Improving a Minibinder Against a PqqD Family Chaperone, One Mutant at a Time

The target is a lasso peptide biosynthesis PqqD family chaperone from Actinomycetes.

Target sequence: MIVRLRSTVTIADTEDGVVLLDRRTGRYFQLNVTGSQILRTLLDGSTIDAAVTALTASHGIGQDRARADVGKLIDRLSRARLVAVS

Starting binder, 92 residues: MKEVDLRLLFRYLYKKIKKIAKEKGLSFKEAFKEKEKNLKEYIKEYLKKKGLKPLSEEEIKEYIKALKKFFLSGYVGIIEFKPKELKVRALQ

Co-folded model of the target and the binder:
Amino acid sequence: MIVRLRSTVTIADTEDGVVLLDRRTGRYFQLNVTGSQILRTLLDGSTIDAAVTALTASHGIGQDRARADVGKLIDRLSRARLVAVS
Amino acid sequence: MKEVDLRLLFRYLYKKIKKIAKEKGLSFKEAFKEKEKNLKEYIKEYLKKKGLKPLSEEEIKEYIKALKKFFLSGYVGIIEFKPKELKVRALQ
């Protein structure tokens, strides 16, 4: 699985986390720190499994919870048409 | 009066709660929960201080609901700020 930003989406870091701007619609999205870390991991080409492993290691949560959170993030971003999943 | 940029309001509230958390030795989430009842007051004070158009009670309620979902609902949070207004022009 490969996750990429759609071409109309601008990404930027803020002190509050990553922001995504869809330049076509003007929709603006703020991610929290954890969501930002996951998104950056996926955009760097890491697998979902690698992102889940990194989240469990850094936050001390169970693998099932981390997998649900990663999957939920990808679903939310895809439904908002911010990312393409292949 | 100018309308508020909800993104700037978000950053103001975030920084305010972050400062409180640091001062009290609390996590951000703990500080947010402690100040949840004060969010309406903070929003109204910000709008007045900046000379911005007041938000309705319903708008404030929905904004706080979104902040609660973003900061409290789990480990991963995402919040959307929509464009201010869409206008439809009638064709002649």

Nothing here has been tested at the bench: the structures and the outcomes alike are computed predictions.

Mutant 1 carries I78V/E80P. Both positions lie on the binder's strand. I78 packs against the target's F29 and L31, while E80 forms a salt bridge with the target's R27 and also touches F29. Predicted affinity falls sharply, and the starting design remains the best design so far. The model finds no placement it trusts for this mutant, so its contacts cannot be read. One plausible factor is that proline removes the negative charge facing R27, but the two replacements are not separated here.

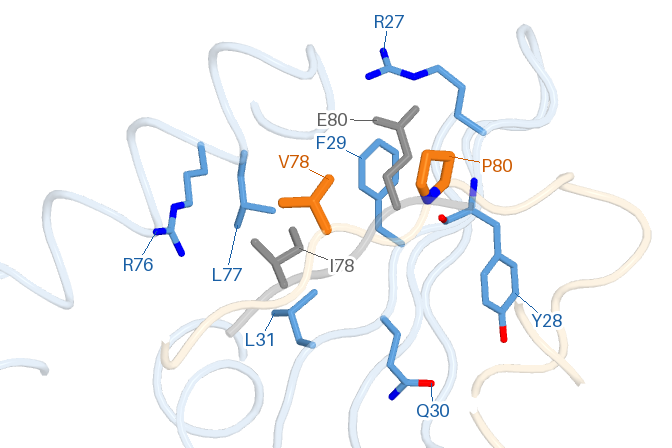
I78V/E80P near the target's R27, F29 and L31, with old side chains in gray, new ones in orange and target residues in blue. In every panel, a dashed line is a polar contact in that particular model; the text follows the consensus of the predictions, so the two can differ.

Mutant 2 carries R11L/F81Y. R11, on the first helix, packs on the target's T14, pairs with the acidic D16 and hydrogen-bonds to Y28. F81, on the strand, packs on Y28 and shares a backbone-to-backbone hydrogen bond with it. By the model, this mutant is far less likely to bind, and neither replacement is kept. Again no reliable pose emerges. Leucine cannot offer D16 a positive charge, which may contribute, though the part played by F81Y stays unknown.

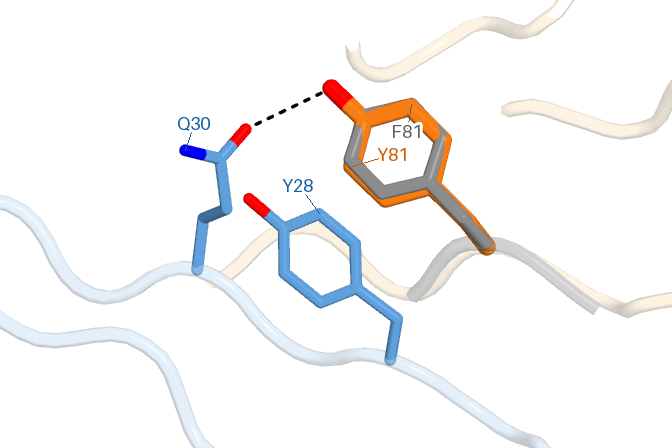
F81Y beside the target's Y28 and Q30.

Mutant 3 carries R11Q/K33E. R11 has the contacts just described, with T14, D16 and Y28 of the target. K33, on the second helix, has no lasting contact with the target. Predicted affinity falls, so both replacements are dropped. Q11 holds none of the arginine's contacts, and E33 is as detached as the lysine was. The likelier source of the loss is the missing positive charge near D16, although K33E is not tested alone.

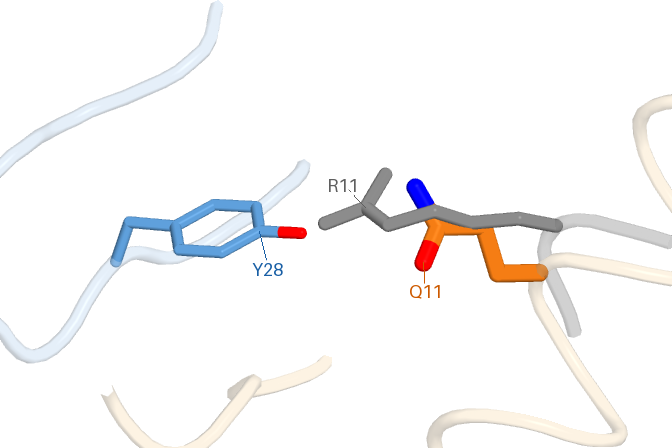
R11Q beside the target's Y28.

Mutant 4 carries a single replacement, E80T, at the strand position that pairs with the target's R27 and packs on F29. The model ranks it far less likely to bind, and E80 stays. T80 still packs on F29, and its side chain gains a hydrogen bond to the backbone of the target's Y28. Elsewhere, I78 picks up packing on L73, while the binder's R89 comes close to the target's R76, which has the same charge. Since threonine is neutral, the probable cost is the lost salt bridge with R27.

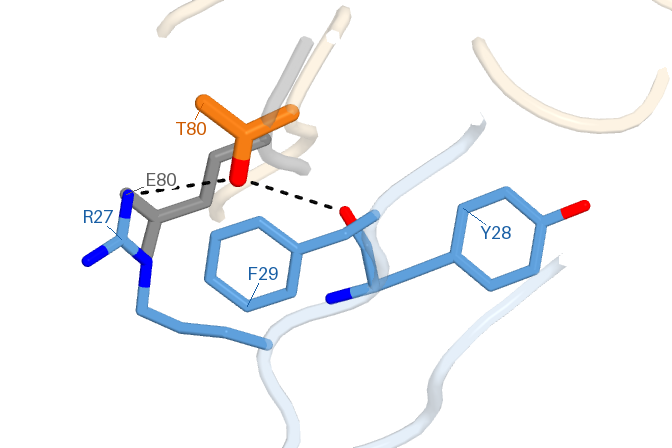
E80T beside the target's R27, Y28 and F29.

Mutant 5 carries R7H/I78V. R7 sits on the first helix and packs on the target's Y28; I78 packs on F29 and L31 from the strand. Predicted affinity falls, and the best design so far is unchanged. Yet H7 still packs on Y28 and adds a hydrogen bond to Q30, and V78 touches the same two residues as isoleucine did. The contacts listed do not explain the drop, nor do they show which replacement is responsible.

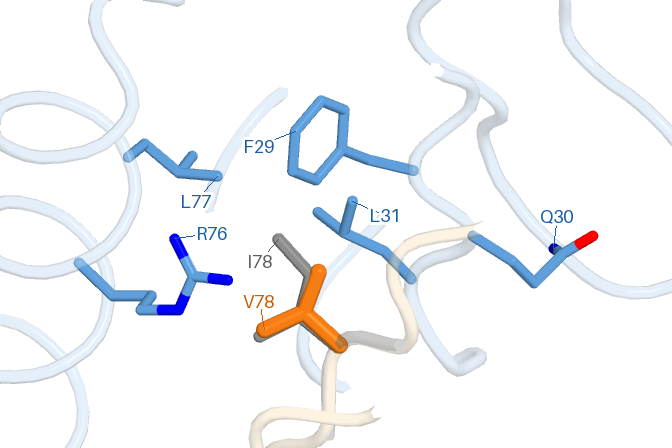
I78V beside the target's F29, L31 and L77.

Mutant 6 carries F70Y/E80I. F70, on the third helix, packs across the target's Q30, L31 and N32. E80 again supplies the salt bridge with R27 and packing on F29. The outcome is a lower predicted affinity, and both original residues are retained. Y70 keeps the packing of phenylalanine, and its side chain adds hydrogen bonds to the backbone of L31 and N32. I80 still packs on F29 but cannot pair with R27, and the binder's K82 now lies near that arginine, like charge facing like. The unfavorable charge balance around R27 probably matters, but the pairing leaves the effect of F70Y open.

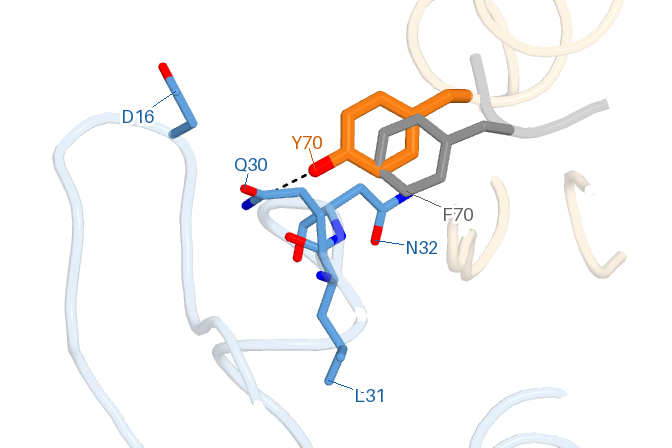
F70Y beside the target's Q30, L31 and N32.

Mutant 7 carries E41N/Y75A. E41, on the second helix, has no lasting contact with the target. Y75, in the loop before the strand, packs on the target's I61 and R65, and its backbone hydrogen-bonds to N32. Predicted affinity rises, so both replacements are carried forward in a new best design so far. N41 still touches nothing on the target. A75 keeps the backbone hydrogen bond but gives up the packing on I61 and R65. Losing contacts does not explain a gain, and the credit cannot be divided between the two.

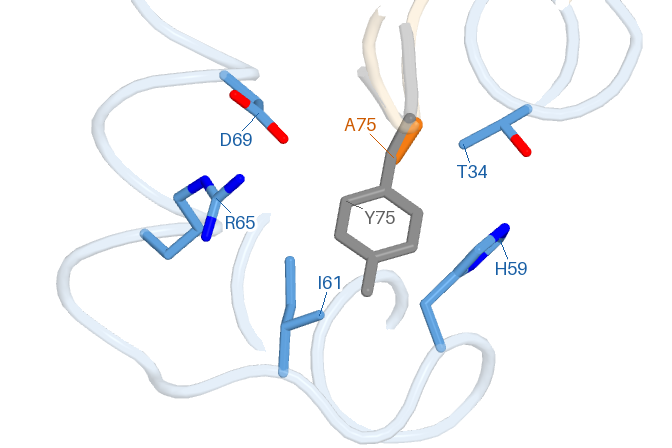
Y75A near the target's I61, R65 and D69.

Mutant 8 carries K15Y/F70H/P83H. K15, on the first helix, makes only slight contact with the target's E15. F70 packs on Q30, L31 and N32, and P83, in the loop after the strand, packs on G26 and R27. The model makes this mutant less likely to bind, and all three replacements are set aside. Y15 packs on E15, and neighboring Y14 also gains contact there. H70 keeps the old packing, with an added backbone hydrogen bond to N32, whereas H83 loses its hold on the target. The missing packing at G26 and R27 may count against the mutant, but three replacements together allow no firm assignment.

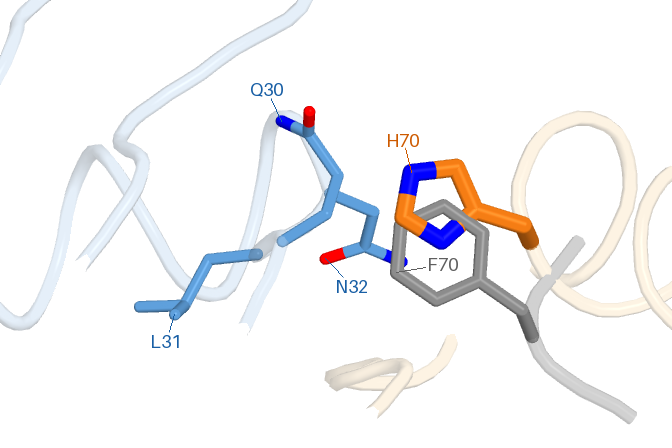
F70H beside the target's Q30, L31 and N32.

Mutant 9 carries V76S alone. V76 lies in the loop before the strand and packs on the target's G35, D69 and L73. Predicted affinity rises, and S76 joins the best design so far. The serine packs on T34 and L73, and it hydrogen-bonds to D69 through both its side chain and its backbone. A small polar residue likely suits this spot beside an acidic side chain better than valine, which has no polar group to offer. Y14 also gains contact with the target's E15, while I79 loses its packing on Q30.

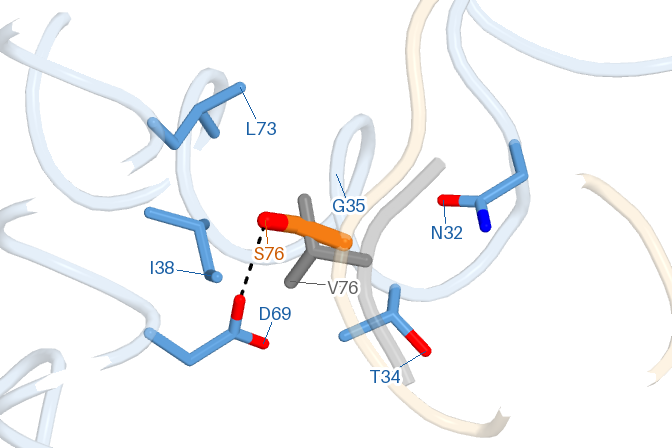
V76S beside the target's T34, D69 and L73.

Mutant 10 carries A75Y/E80A. A75 offers the target's N32 a backbone hydrogen bond and little else; E80 pairs with R27 and packs on F29. Predicted affinity drops steeply, so A75 and E80 both remain. Y75 packs on I61, R65 and D69 and hydrogen-bonds to R65, so the loop touches more of the target than before. A80 still packs on F29 but has no charge for R27. That loss is a reasonable suspect, though the tyrosine may also contribute.

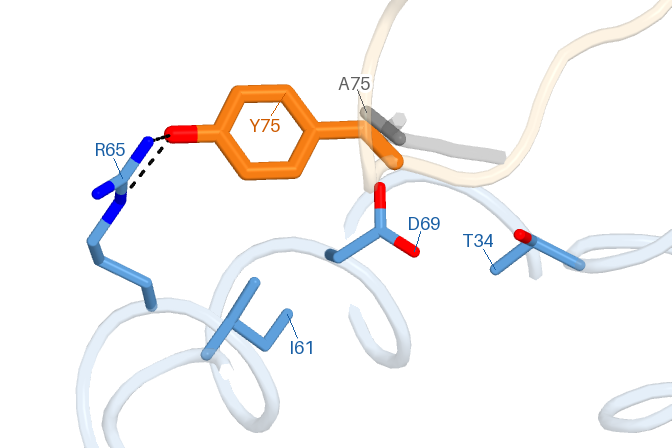
A75Y beside the target's I61, R65 and D69.

Mutant 11 tests F70Y by itself. F70 packs on the target's Q30, L31 and N32, and its backbone hydrogen-bonds to N32. By the model, the mutant is far less likely to bind, and phenylalanine stays. Locally, nothing is lost: Y70 keeps those contacts and adds side-chain hydrogen bonds to the backbone of L31 and N32. Farther off, F10 leaves D16 and Y14 loses its contacts with E15. Those distant losses accompany the fall, but the contacts do not establish its cause.

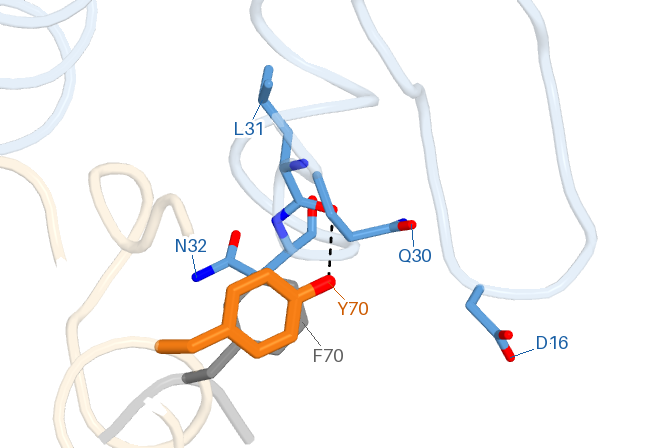
F70Y, tested alone, beside the target's Q30, L31 and N32.

Mutant 12 carries K15R/I79L. K15 has no steady contact with the target at this stage. I79, on the strand, shares a backbone-to-backbone hydrogen bond with the target's Q30. Predicted affinity rises, and both replacements enter the best design so far. R15 forms a salt bridge with E15, and L79 keeps the backbone pairing. Nearby, K18 gains a salt bridge with D16, and R11 regains contact with T14 and Y28, while Y14 lets go of E15. Added positive charge beside this acidic patch probably helps, although I79L could share the credit.

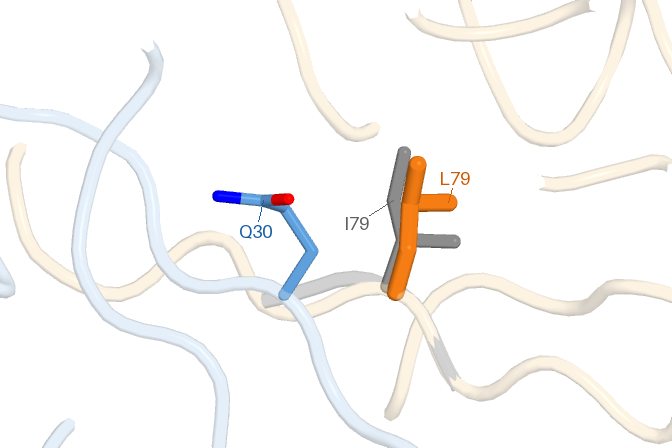
I79L beside the target's Q30.

Mutant 13 returns to R11 with R11Q alone. The arginine packs on the target's T14, pairs with D16 and hydrogen-bonds to Y28. Predicted affinity falls, and R11 is kept. Q11 makes only faint contact with D16, even as P83 gains packing on G26 and R27. With no second replacement to blur the result, the loss likely reflects glutamine's lack of a charge to pair with D16.

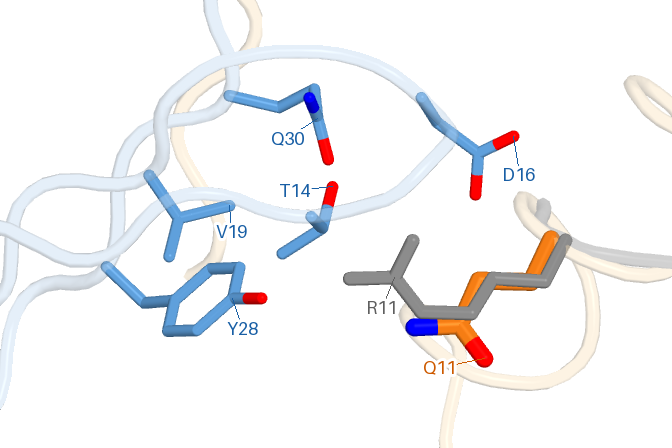
R11Q beside the target's T14, D16 and Y28.

Mutant 14 is F70Y alone once more, now on a design that contains R15 and L79. F70 packs on the target's Q30, L31 and N32. The prediction is again a less likely binder, though the fall is smaller than in mutant 11, and F70 stays. Y70 retains the packing and gains hydrogen bonds to the backbone of L31 and N32. Meanwhile K18 loses its salt bridge with D16, a possible cost that the local gain does not offset.

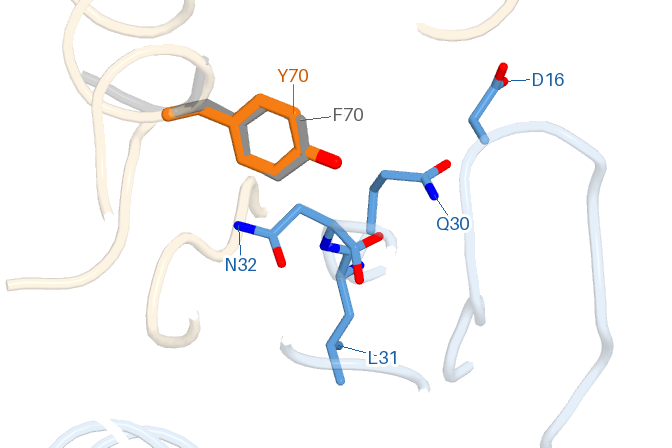
F70Y on the updated design, beside the target's Q30, L31 and N32.

Mutant 15 carries R11S/L79V. R11 contacts the target's T14, D16 and Y28, and L79 pairs backbone to backbone with Q30. Predicted affinity falls, and neither replacement is adopted. S11 keeps only a hydrogen bond to D16. V79 preserves the backbone pairing and even packs on Q30. The neutral, shorter serine is the likelier weak point, but L79V is not isolated.

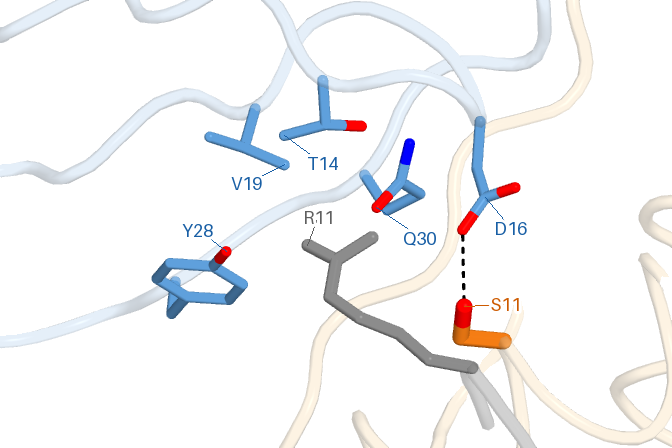
R11S beside the target's T14, D16 and Y28.

Mutant 16 carries K18Y/E80D. K18, on the first helix, has a salt bridge with the target's D16; E80 has one with R27 and packs on F29. The model ranks the mutant far less likely to bind, so K18 and E80 remain. D80 keeps both kinds of contact that glutamate made, whereas Y18 has no steady hold on the target, and R11 stops packing on T14. Loss of the positive charge near D16 may therefore weigh more, but the shorter acid at position 80 is not cleared.

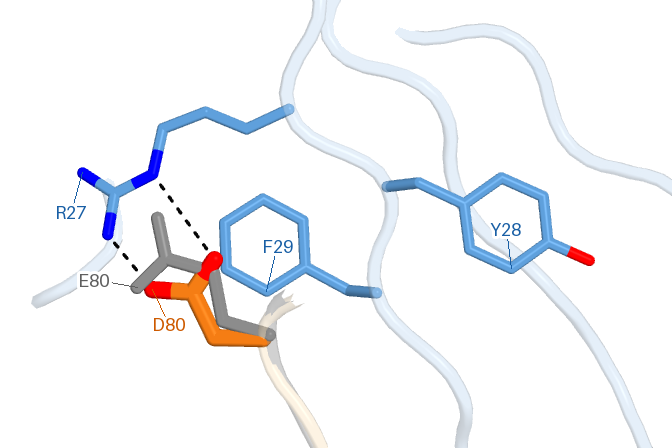
E80D beside the target's R27, Y28 and F29.

Mutant 17 tests F70H alone. F70 packs on the target's Q30, L31 and N32. Predicted affinity falls, and the phenylalanine is retained. H70 keeps that packing and adds a backbone hydrogen bond to N32. On the first helix, however, K18 loses its salt bridge with D16, and R11 loses contact with T14 and Y28. Histidine is more polar than phenylalanine, which may suit this packed position less well, but the contacts at position 70 do not show a defect.

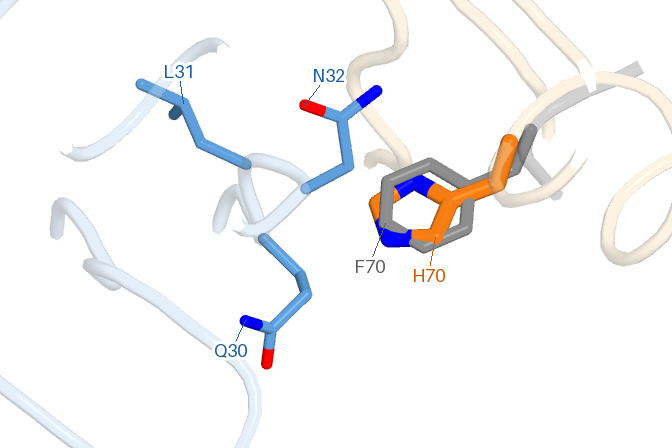
F70H, tested alone, beside the target's Q30, L31 and N32.

Mutant 18 carries Y14N/F70Y/K82D. Y14 packs on the target's D16 from the first helix, F70 packs on Q30, L31 and N32, and K82, on the strand, has no lasting contact. Predicted affinity rises, and all three replacements are carried forward. N14 still packs on D16. Y70 keeps its packing and hydrogen-bonds to the backbone of L31 and N32. D82 forms a new salt bridge with R27, replacing a positive charge with a negative one near that arginine, which plausibly helps. R11 loses its salt bridge with D16, yet the whole still gains; which replacement, or combination, deserves the credit is unresolved.

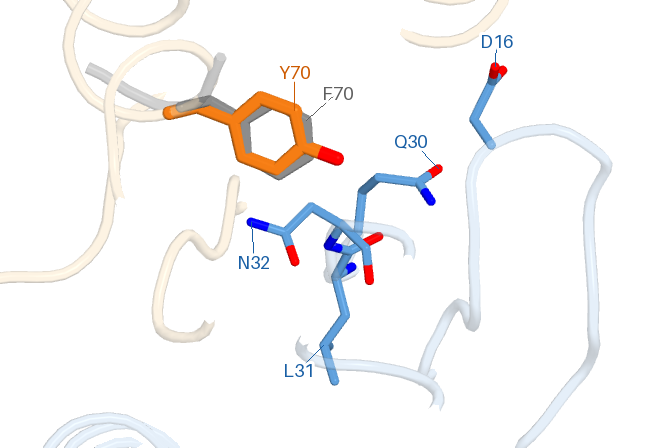
F70Y, made together with Y14N and K82D, beside the target's Q30, L31 and N32.

Mutant 19 carries S73F/A75V/L91V. S73 has no steady contact with the target. A75 packs on T34 and D69, and L91, near the binder's end, packs on F29 and hydrogen-bonds through its backbone to R76. Predicted affinity is essentially unchanged, and the best design so far stands without these replacements. F73 remains free of the target. V75 packs on T34 and H59, with backbone hydrogen bonds to N32 and D69, while V91 packs on F29 and R76. S76 loses packing on K72. Gains and losses may roughly cancel, though the contacts cannot prove it.

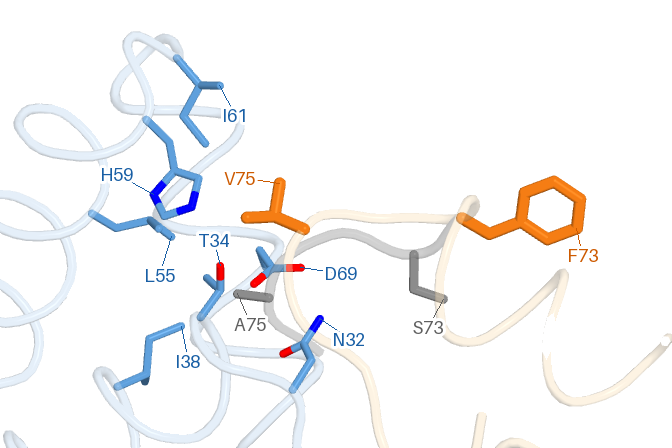
A75V and S73F near the target's T34, H59 and D69.

The overall best is mutant 18, whose predicted affinity is far higher than that of the starting design. It combines Y14N, K15R, E41N, F70Y, Y75A, V76S, I79L and K82D.

Best design: MKEVDLRLLFRYLNRKIKKIAKEKGLSFKEAFKEKEKNLKNYIKEYLKKKGLKPLSEEEIKEYIKALKKYFLSGASGILEFDPKELKVRALQ

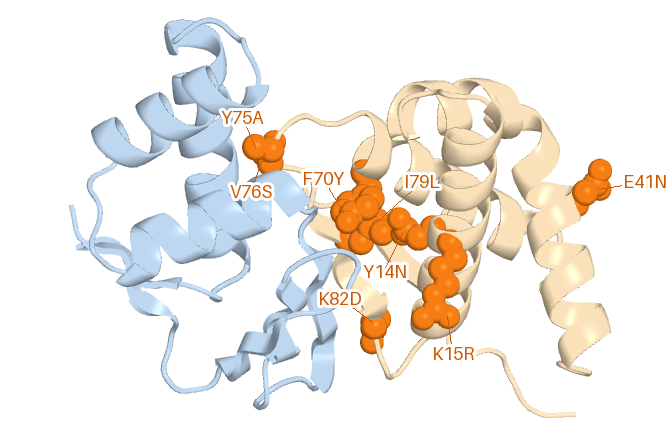
The whole complex, with the target in pale blue, the binder in pale orange and the side chains that differ from the start as orange spheres.

What does this target want from a binder? The predictions favor matching its charges first. Around R27, they favor glutamate at position 80: every mutant that replaces it falls, and E80T does so alone. Aspartate at 82 adds a second acidic partner in the best design, though its separate value is unknown. Near the target's E15 and D16, basic residues look suitable at 15 and 18, with the evidence coming from combined replacements. Arginine at 11 is favored over glutamine in a direct test, yet the best design is modelled without its salt bridge to D16, so its importance may depend on its surroundings.

Along the target's strand, the predictions favor a binder strand that keeps its backbone pairing with Y28 and Q30. Isoleucine at 78 and leucine at 79 fit there, but valine at either position was tried only alongside other replacements. Position 70 calls for an aromatic side chain against Q30, L31 and N32. Phenylalanine beats tyrosine and histidine when each is tested alone, while tyrosine appears in the best design only together with Y14N and K82D.

In the loop before the strand, serine at 76 has clear support over valine. Alanine at 75 is compatible with the best design, and a bulky tyrosine there earns no support, though it was never isolated. The predictions advise against neutral residues at 80, against giving up positive charge near E15 and D16 without compensation, and against judging a replacement by its new contacts alone: F70Y gains hydrogen bonds each time it is tried, and still its outcome changes with its context.